Mutating a minibinder against a Sphingobacterium DUF4476 protein

The starting design was a 63-residue minibinder with three helices, modelled against a DUF4476 domain-containing protein from Sphingobacterium.

Target sequence: MKTIKYILILATFFILSFQANAQEFNKSIDIVGFTQDQTFDHLKQFALENDYFIEKLDREEGFIQLGYLSRTNNLFKKDYKLSINVLLDSINDNDCRITLQIYMQEATTRDFITTYEDIGMIKSQKGYSDLLLLIKTYMDRQR

Starting design: MSRRERIAALGEEAYERYGKRRGMTEDDRERALALLDMLLRTYGDISDEEIKAELAELFADAQ

The binder's second helix lay across the target's strands, with M38 nestled among target Y52, Y68, L82 and I84. Its first helix reached the loop around target R71 and F76, and its third met target S124 and K126. All structures and binding effects described here were computed, and only experiments could confirm them. Each mutant was compared with the parent sequence, meaning the best design up to that point, and mutations always refer to binder positions.

The first mutant combined E5L and R41V. E5, in the first helix, had no steady contact, while R41, in the second, lay against target D51 and Y68 and formed a salt bridge with D51. The pair was predicted to be tolerated, with no gain, so the parent sequence was kept. L5 made no steady contact either, and V41 rested on target Y52 and Y68. The salt bridge appeared dispensable, perhaps because a nonpolar contact replaced it.

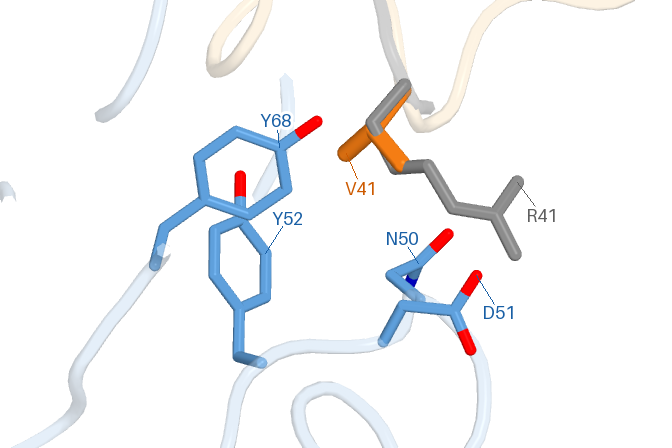
R41V near target D51, Y52 and Y68, with the old side chain in gray, the new one in orange and target residues in blue. In every panel, a dashed line is a polar contact in that particular model; the discussion ignores those that don't recur across predictions.

Next came E12D with A34E. E12, in the first helix, had no stable partner, and A34, in the second, sat against target Y80. The mutant was predicted to impair binding severely, and no reliable bound structure emerged. A plausible cause was that glutamate brought bulk and charge into a snug, largely nonpolar spot, though E12D may have contributed.

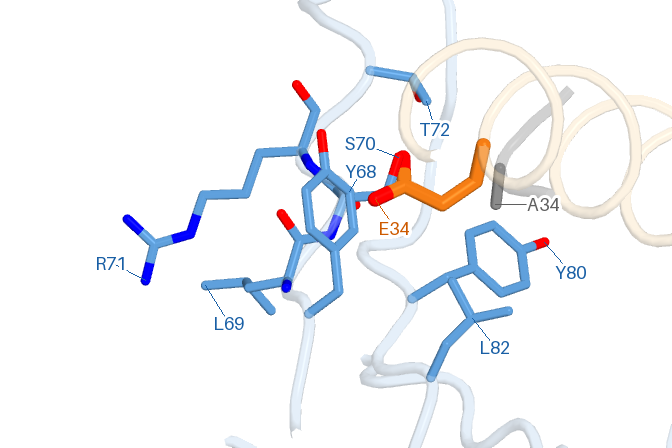
A34E laid onto the parent's pose, near target S70, Y80 and L82.

R4Y was paired with L33D. R4 hydrogen-bonded to target Y68 and the backbone of L69 and R71, while L33 leaned on target F76. This mutant ranked far lower, and its placement was uncertain. Aspartate is a poor substitute for leucine against an aromatic ring and is less comfortable in a helix, which may explain the loss.

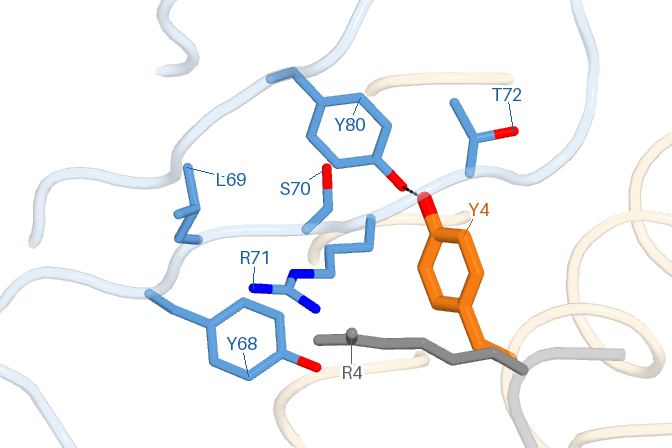
R4Y beside target Y68, L69, S70 and R71.

Another mutant carried E12K and R41Y, reversing the charge of the uncontacted E12 and replacing the arginine that met target D51 and Y68. By the model, it was much less likely to bind and had no dependable pose. Since valine had been tolerated at 41, the missing salt bridge seemed an insufficient explanation. Tyrosine's bulk or the positive charge at 12 could have been responsible.

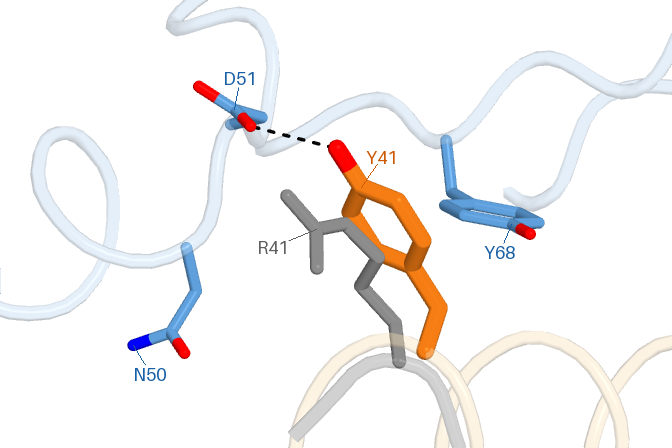
R41Y beside target N50, D51 and Y68.

In the third helix, E57D and L58Y changed residues that both lay against target K126, with E57 also forming a salt bridge to it. The mutant ranked lower and could not be placed with confidence. The shorter aspartate may have reached the lysine less well, or the tyrosine's hydroxyl may have been hard to accommodate.

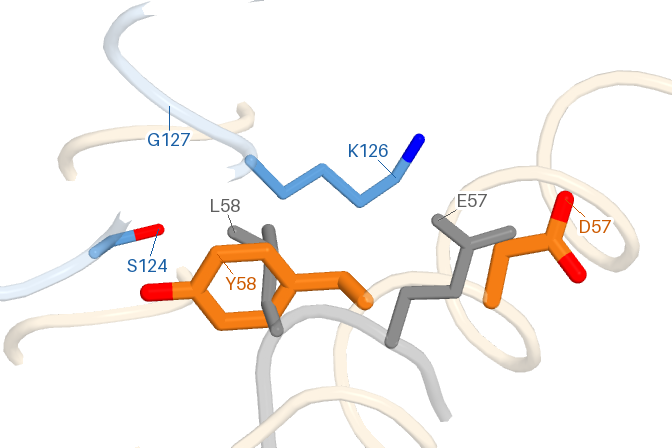
L58Y and E57D near target S124, K126 and G127.

D37Q came with Q63N. D37, in the second helix, hydrogen-bonded to target Y68 and S70, whereas the terminal Q63 only grazed target K123. The pair was predicted to be highly damaging, leaving no trustworthy complex. D37Q seemed the likelier cause, because a short carboxylate suits neighboring hydroxyl groups in a way that a longer, neutral amide may not.

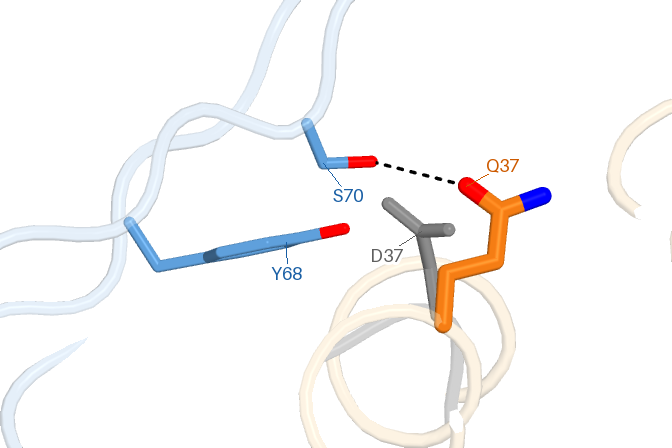
D37Q beside target Y68 and S70.

R31E was then combined with Q63A, again at the lightly engaged terminus. R31, in the second helix, lay on target Y80, M104 and I119 and formed a salt bridge with E106, but was also near the like-charged K78. The mutant was predicted to impair binding. E31 touched target M104, I122 and K123 and hydrogen-bonded to the backbone of K123 and S124, while A63 had no steady contact. Binder A8 and E30 lost touch with target F76. With gains and losses mixed, the contacts did not show which mutation was costly.

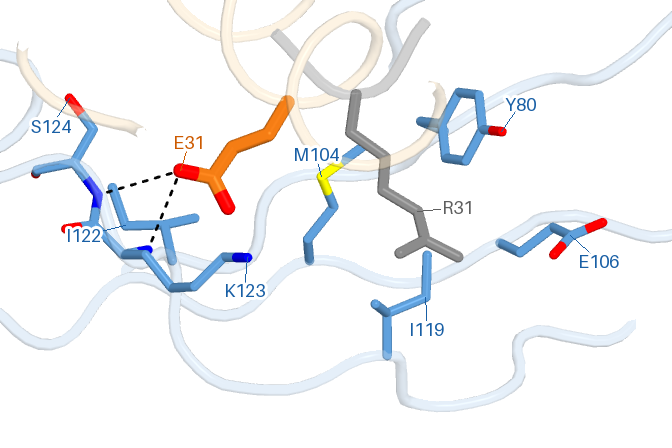
R31E among target Y80, M104, E106, K123 and S124.

R3A and R4Q removed neighboring arginines from the first helix. R3 had only brushed target Y68, while R4 hydrogen-bonded to Y68 and the backbone of L69 and R71. The mutant ranked level with the parent sequence and was not adopted. A3 had no steady contact and Q4 only skimmed target R71, but binder E30 gained a salt bridge with target K77. The hydrogen bonds of R4 therefore seemed replaceable.

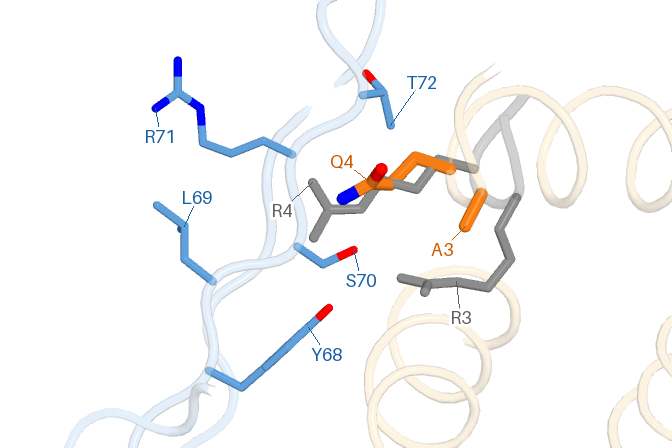
R4Q and R3A near target Y68, S70 and R71.

L35G and M38Y altered the middle of the second helix, where L35 touched target I122 and M38 fitted among Y52, Y68, L82 and I84. This mutant was far less likely to bind, by the model, and found no convincing pose. Either mutation could have been harmful: glycine removes a nonpolar side chain and loosens a helix, and a rigid tyrosine may not fit where a flexible methionine did.

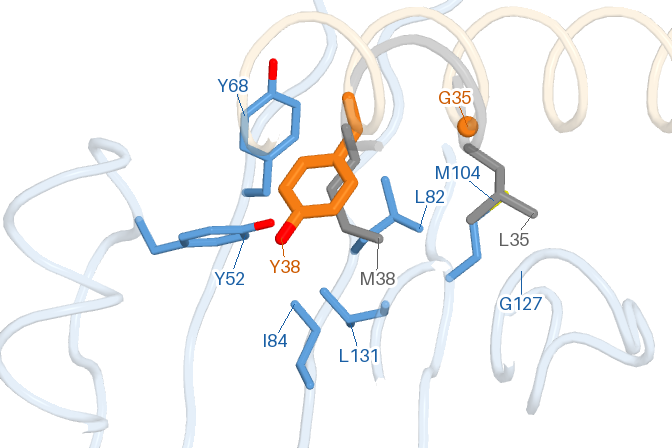
M38Y and L35G laid onto the parent's pose, near target Y52, Y68, L82 and I84.

E5Y and E12L replaced first-helix glutamates that had no steady target contacts. The change was predicted to be damaging. Y5 gained a contact with target L75, L12 found no partner, and binder R41 stopped lying against target D51. These small shifts did not clearly explain the result, although losing negative charge near a lysine-rich target loop might have mattered.

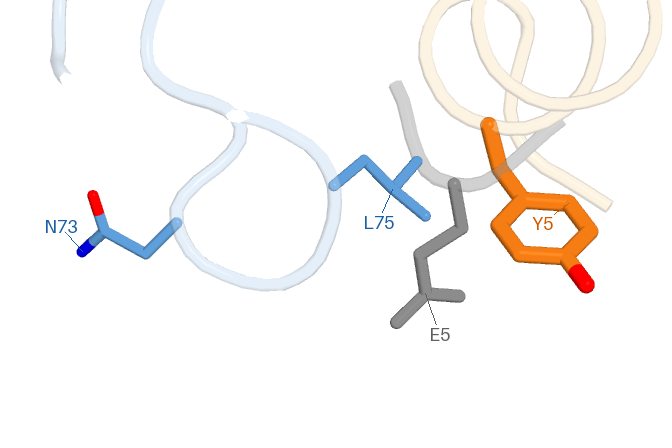
E5Y near target N73 and L75.

E54D and L58V shortened side chains in the third helix. E54 formed a salt bridge with target K126 while sitting near the like-charged D130, and L58 lay against K126. The mutant ranked far lower, with no credible bound arrangement. Both replacements have less reach and favor helices less, so the hold on target K126 may have weakened.

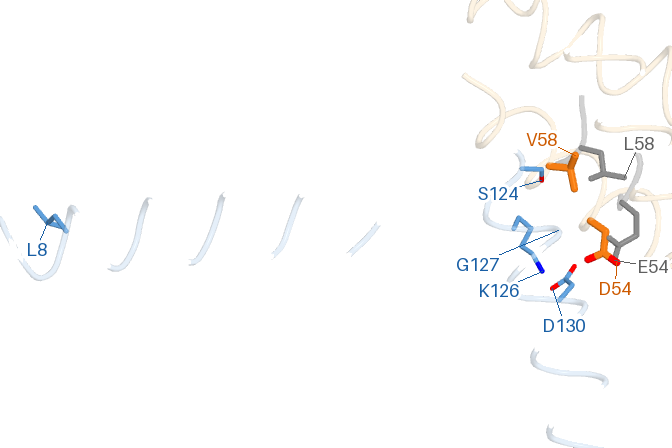
E54D and L58V near target S124, K126 and D130.

R4Y returned, now with L58F, replacing the arginine bonded to target Y68, L69 and R71 and the leucine against K126. The predicted effect was neutral, and the parent sequence stayed. Y4 rested on target R71 and T72, and F58 on K126 and G127. Tyrosine could evidently be accommodated at 4, which cast more suspicion on L33D in the earlier pairing.

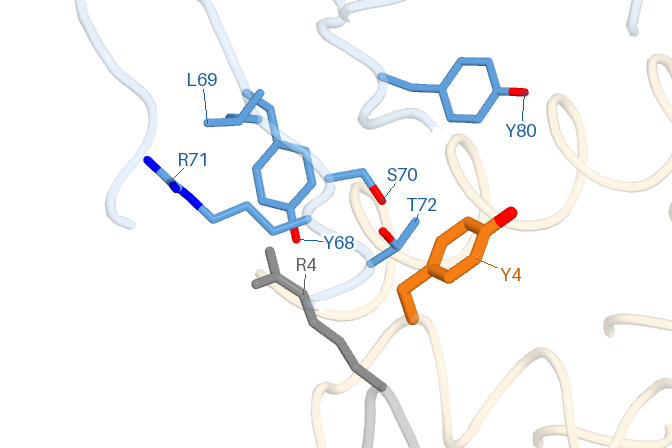
R4Y near target Y68, R71 and T72.

E30D was tested with A34V in the second helix. E30 lay on target F76 and Y80 and hydrogen-bonded to Y80 and the backbone of K77, while A34 touched Y80. The pair was predicted to be tolerated without advantage and was set aside. D30 stayed against F76 and Y80 but lost the hydrogen bonds, and V34 reached target S70 and L82 as well as Y80. Extra packing may have offset the lost bonds.

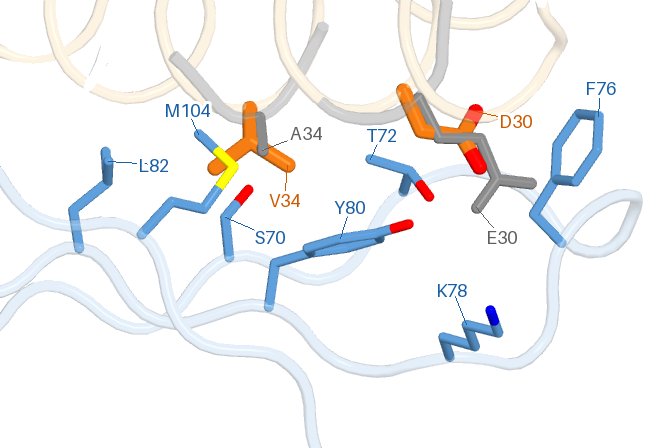
A34V and E30D near target S70, F76, Y80 and L82.

A34H and Y43F changed the alanine against target Y80 and the tyrosine against target L134. The model predicted greatly impaired binding and gave no firm pose. Y43F removed only a hydroxyl, so histidine was the stronger suspect. Together with the glutamate and valine mutants, this suggested that position 34 had room only for a small nonpolar side chain.

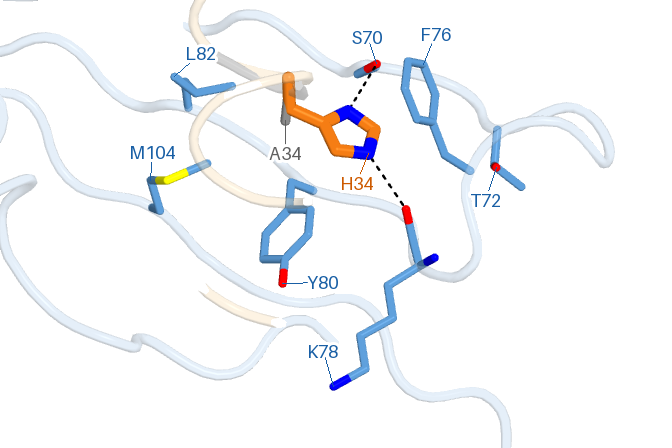
A34H among target S70, F76, Y80 and L82.

E12R and E54G replaced the uncontacted glutamate of the first helix and the one that formed a salt bridge with target K126. This mutant ranked far lower, and its position on the target was unresolved. Glycine could not keep the salt bridge and may have destabilized the third helix. Every mutant altering E12 had also ranked lower, though always with a second mutation present.

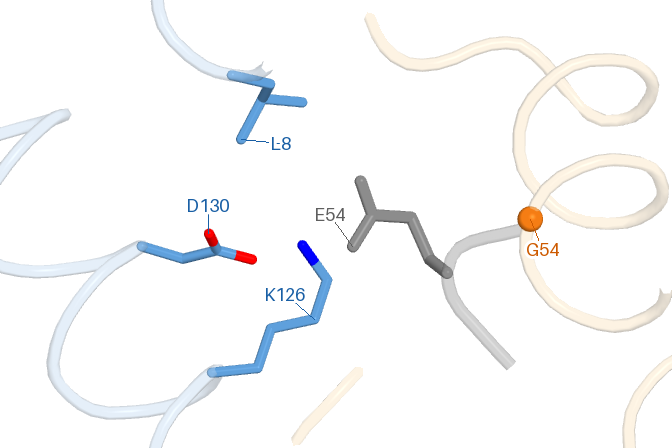
E54G laid onto the parent's pose, near target K126 and D130.

R31E and L58F were then brought together. R31 had met target Y80, M104, I119 and E106 close to K78, and L58 had touched K126. The combination was predicted to improve binding greatly and became the parent sequence. E31 lay on target M104 and I122 and hydrogen-bonded to the backbone of K123 and S124, while F58 covered S124 and K126. The carboxylate suited backbone NH groups and removed a likely repulsion from target K78. Neither mutation had brought a gain with its earlier partner, so they may have cooperated in gripping the same stretch of target, or those partners may have masked a benefit.

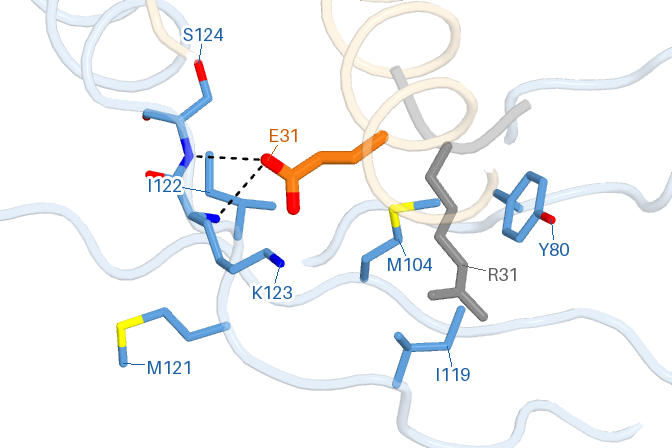
R31E near target M104, I122, K123 and S124.

On this new background, M38V and E54Y replaced the methionine among target Y52, Y68, L82 and I84 and the glutamate paired with K126. The mutant was much less likely to bind, by the model, and yielded no reliable complex. Valine was probably too short to fill the nonpolar pocket, and tyrosine could not supply the salt bridge, but their effects could not be separated.

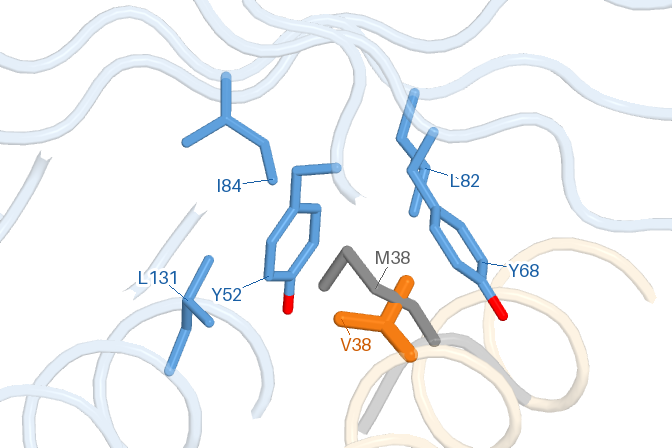
M38V among target Y52, Y68, L82 and I84.

A8D and A56I changed alanines in the first and third helices, neither of which had a steady target contact in the current parent sequence. The pair was predicted to be advantageous and was carried forward. D8 settled against target K77, a plausible partner for an acidic side chain. Binder R4 gained a hydrogen bond to the backbone of target K78, and binder E30 one to target Y80. I56 made no steady contact, so any contribution from it was presumably indirect.

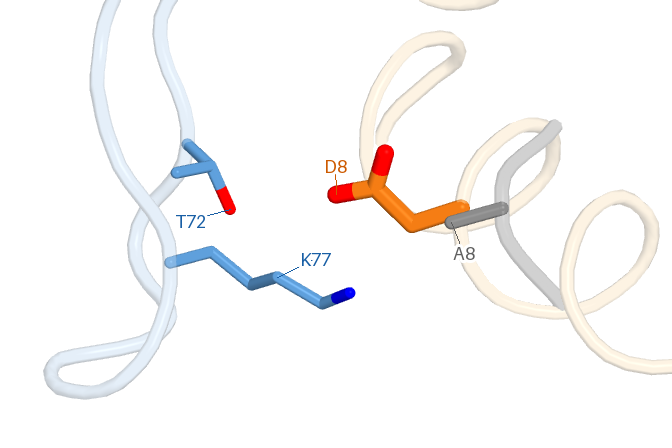
A8D near target T72 and K77.

R29L and R41S removed arginines from the second helix. R29 had no steady contact, while R41 lay on target D51 and Y68, formed a salt bridge with D51 and hydrogen-bonded to the backbone of N50. The mutant ranked higher and became the parent sequence. L29 just brushed target K77, and S41 stayed against D51 and Y68. Binder E5 and D8 gained hydrogen bonds to target N73 and T72, respectively. Less positive charge near target K77 may have helped, although neither mutation was tested alone.

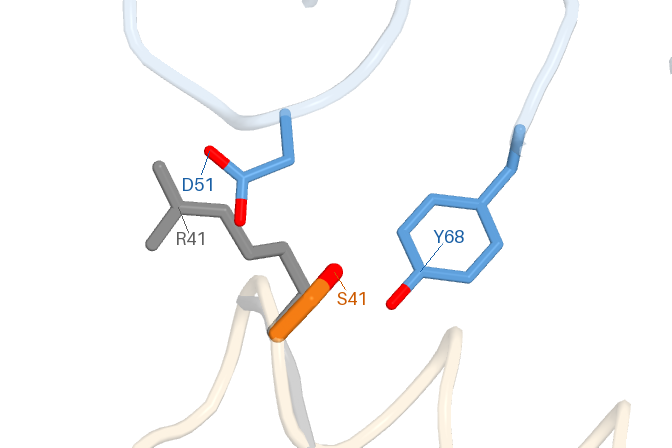
R41S beside target D51 and Y68, with the old binder laid onto the new pose.

This was the best design overall, carrying A8D, R29L, R31E, R41S, A56I and L58F. It ranked far higher than the starting design, and its interface was predicted with confidence.

Final design: MSRRERIDALGEEAYERYGKRRGMTEDDLEEALALLDMLLSTYGDISDEEIKAELIEFFADAQ

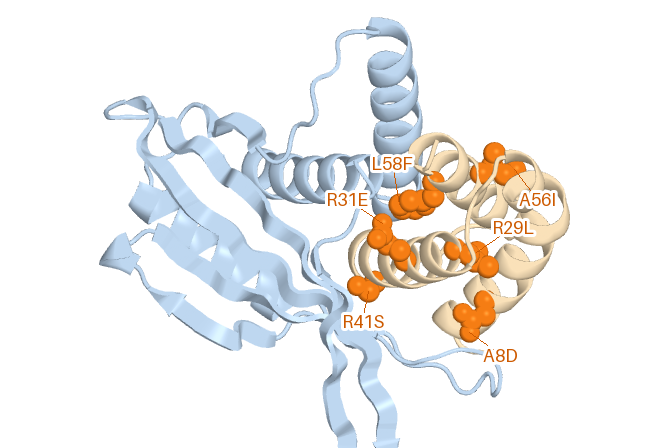
The final complex, with the target in pale blue, the binder in pale orange and side chains that differ from the start as orange spheres.

For this target, the predictions favored a nonpolar center on the binder's second helix: a small residue at 34 against target Y80, leucine at 35 against L82 and I122, and methionine at 38 among Y52, Y68, L82 and I84. Binder L39, T42 and Y43 extended this surface to target L134, and D37 supplied hydrogen bonds to target Y68 and S70. Position 41 accepted serine or valine and did not appear to need its salt bridge.

Around that center, the predictions favored acidic side chains facing the target's lysines: binder D8, E12 and E30 at K77, D28 at K123, and E54 and E57 at K126. They also favored E31 against the backbone of target K123 and S124, together with F58 against S124 and K126. Because mutations came in pairs, the cautions remain inferences, but the predictions argued against large polar residues at 34, aspartate at 33, glycine at 35, and replacing E12, D37, M38 or E54.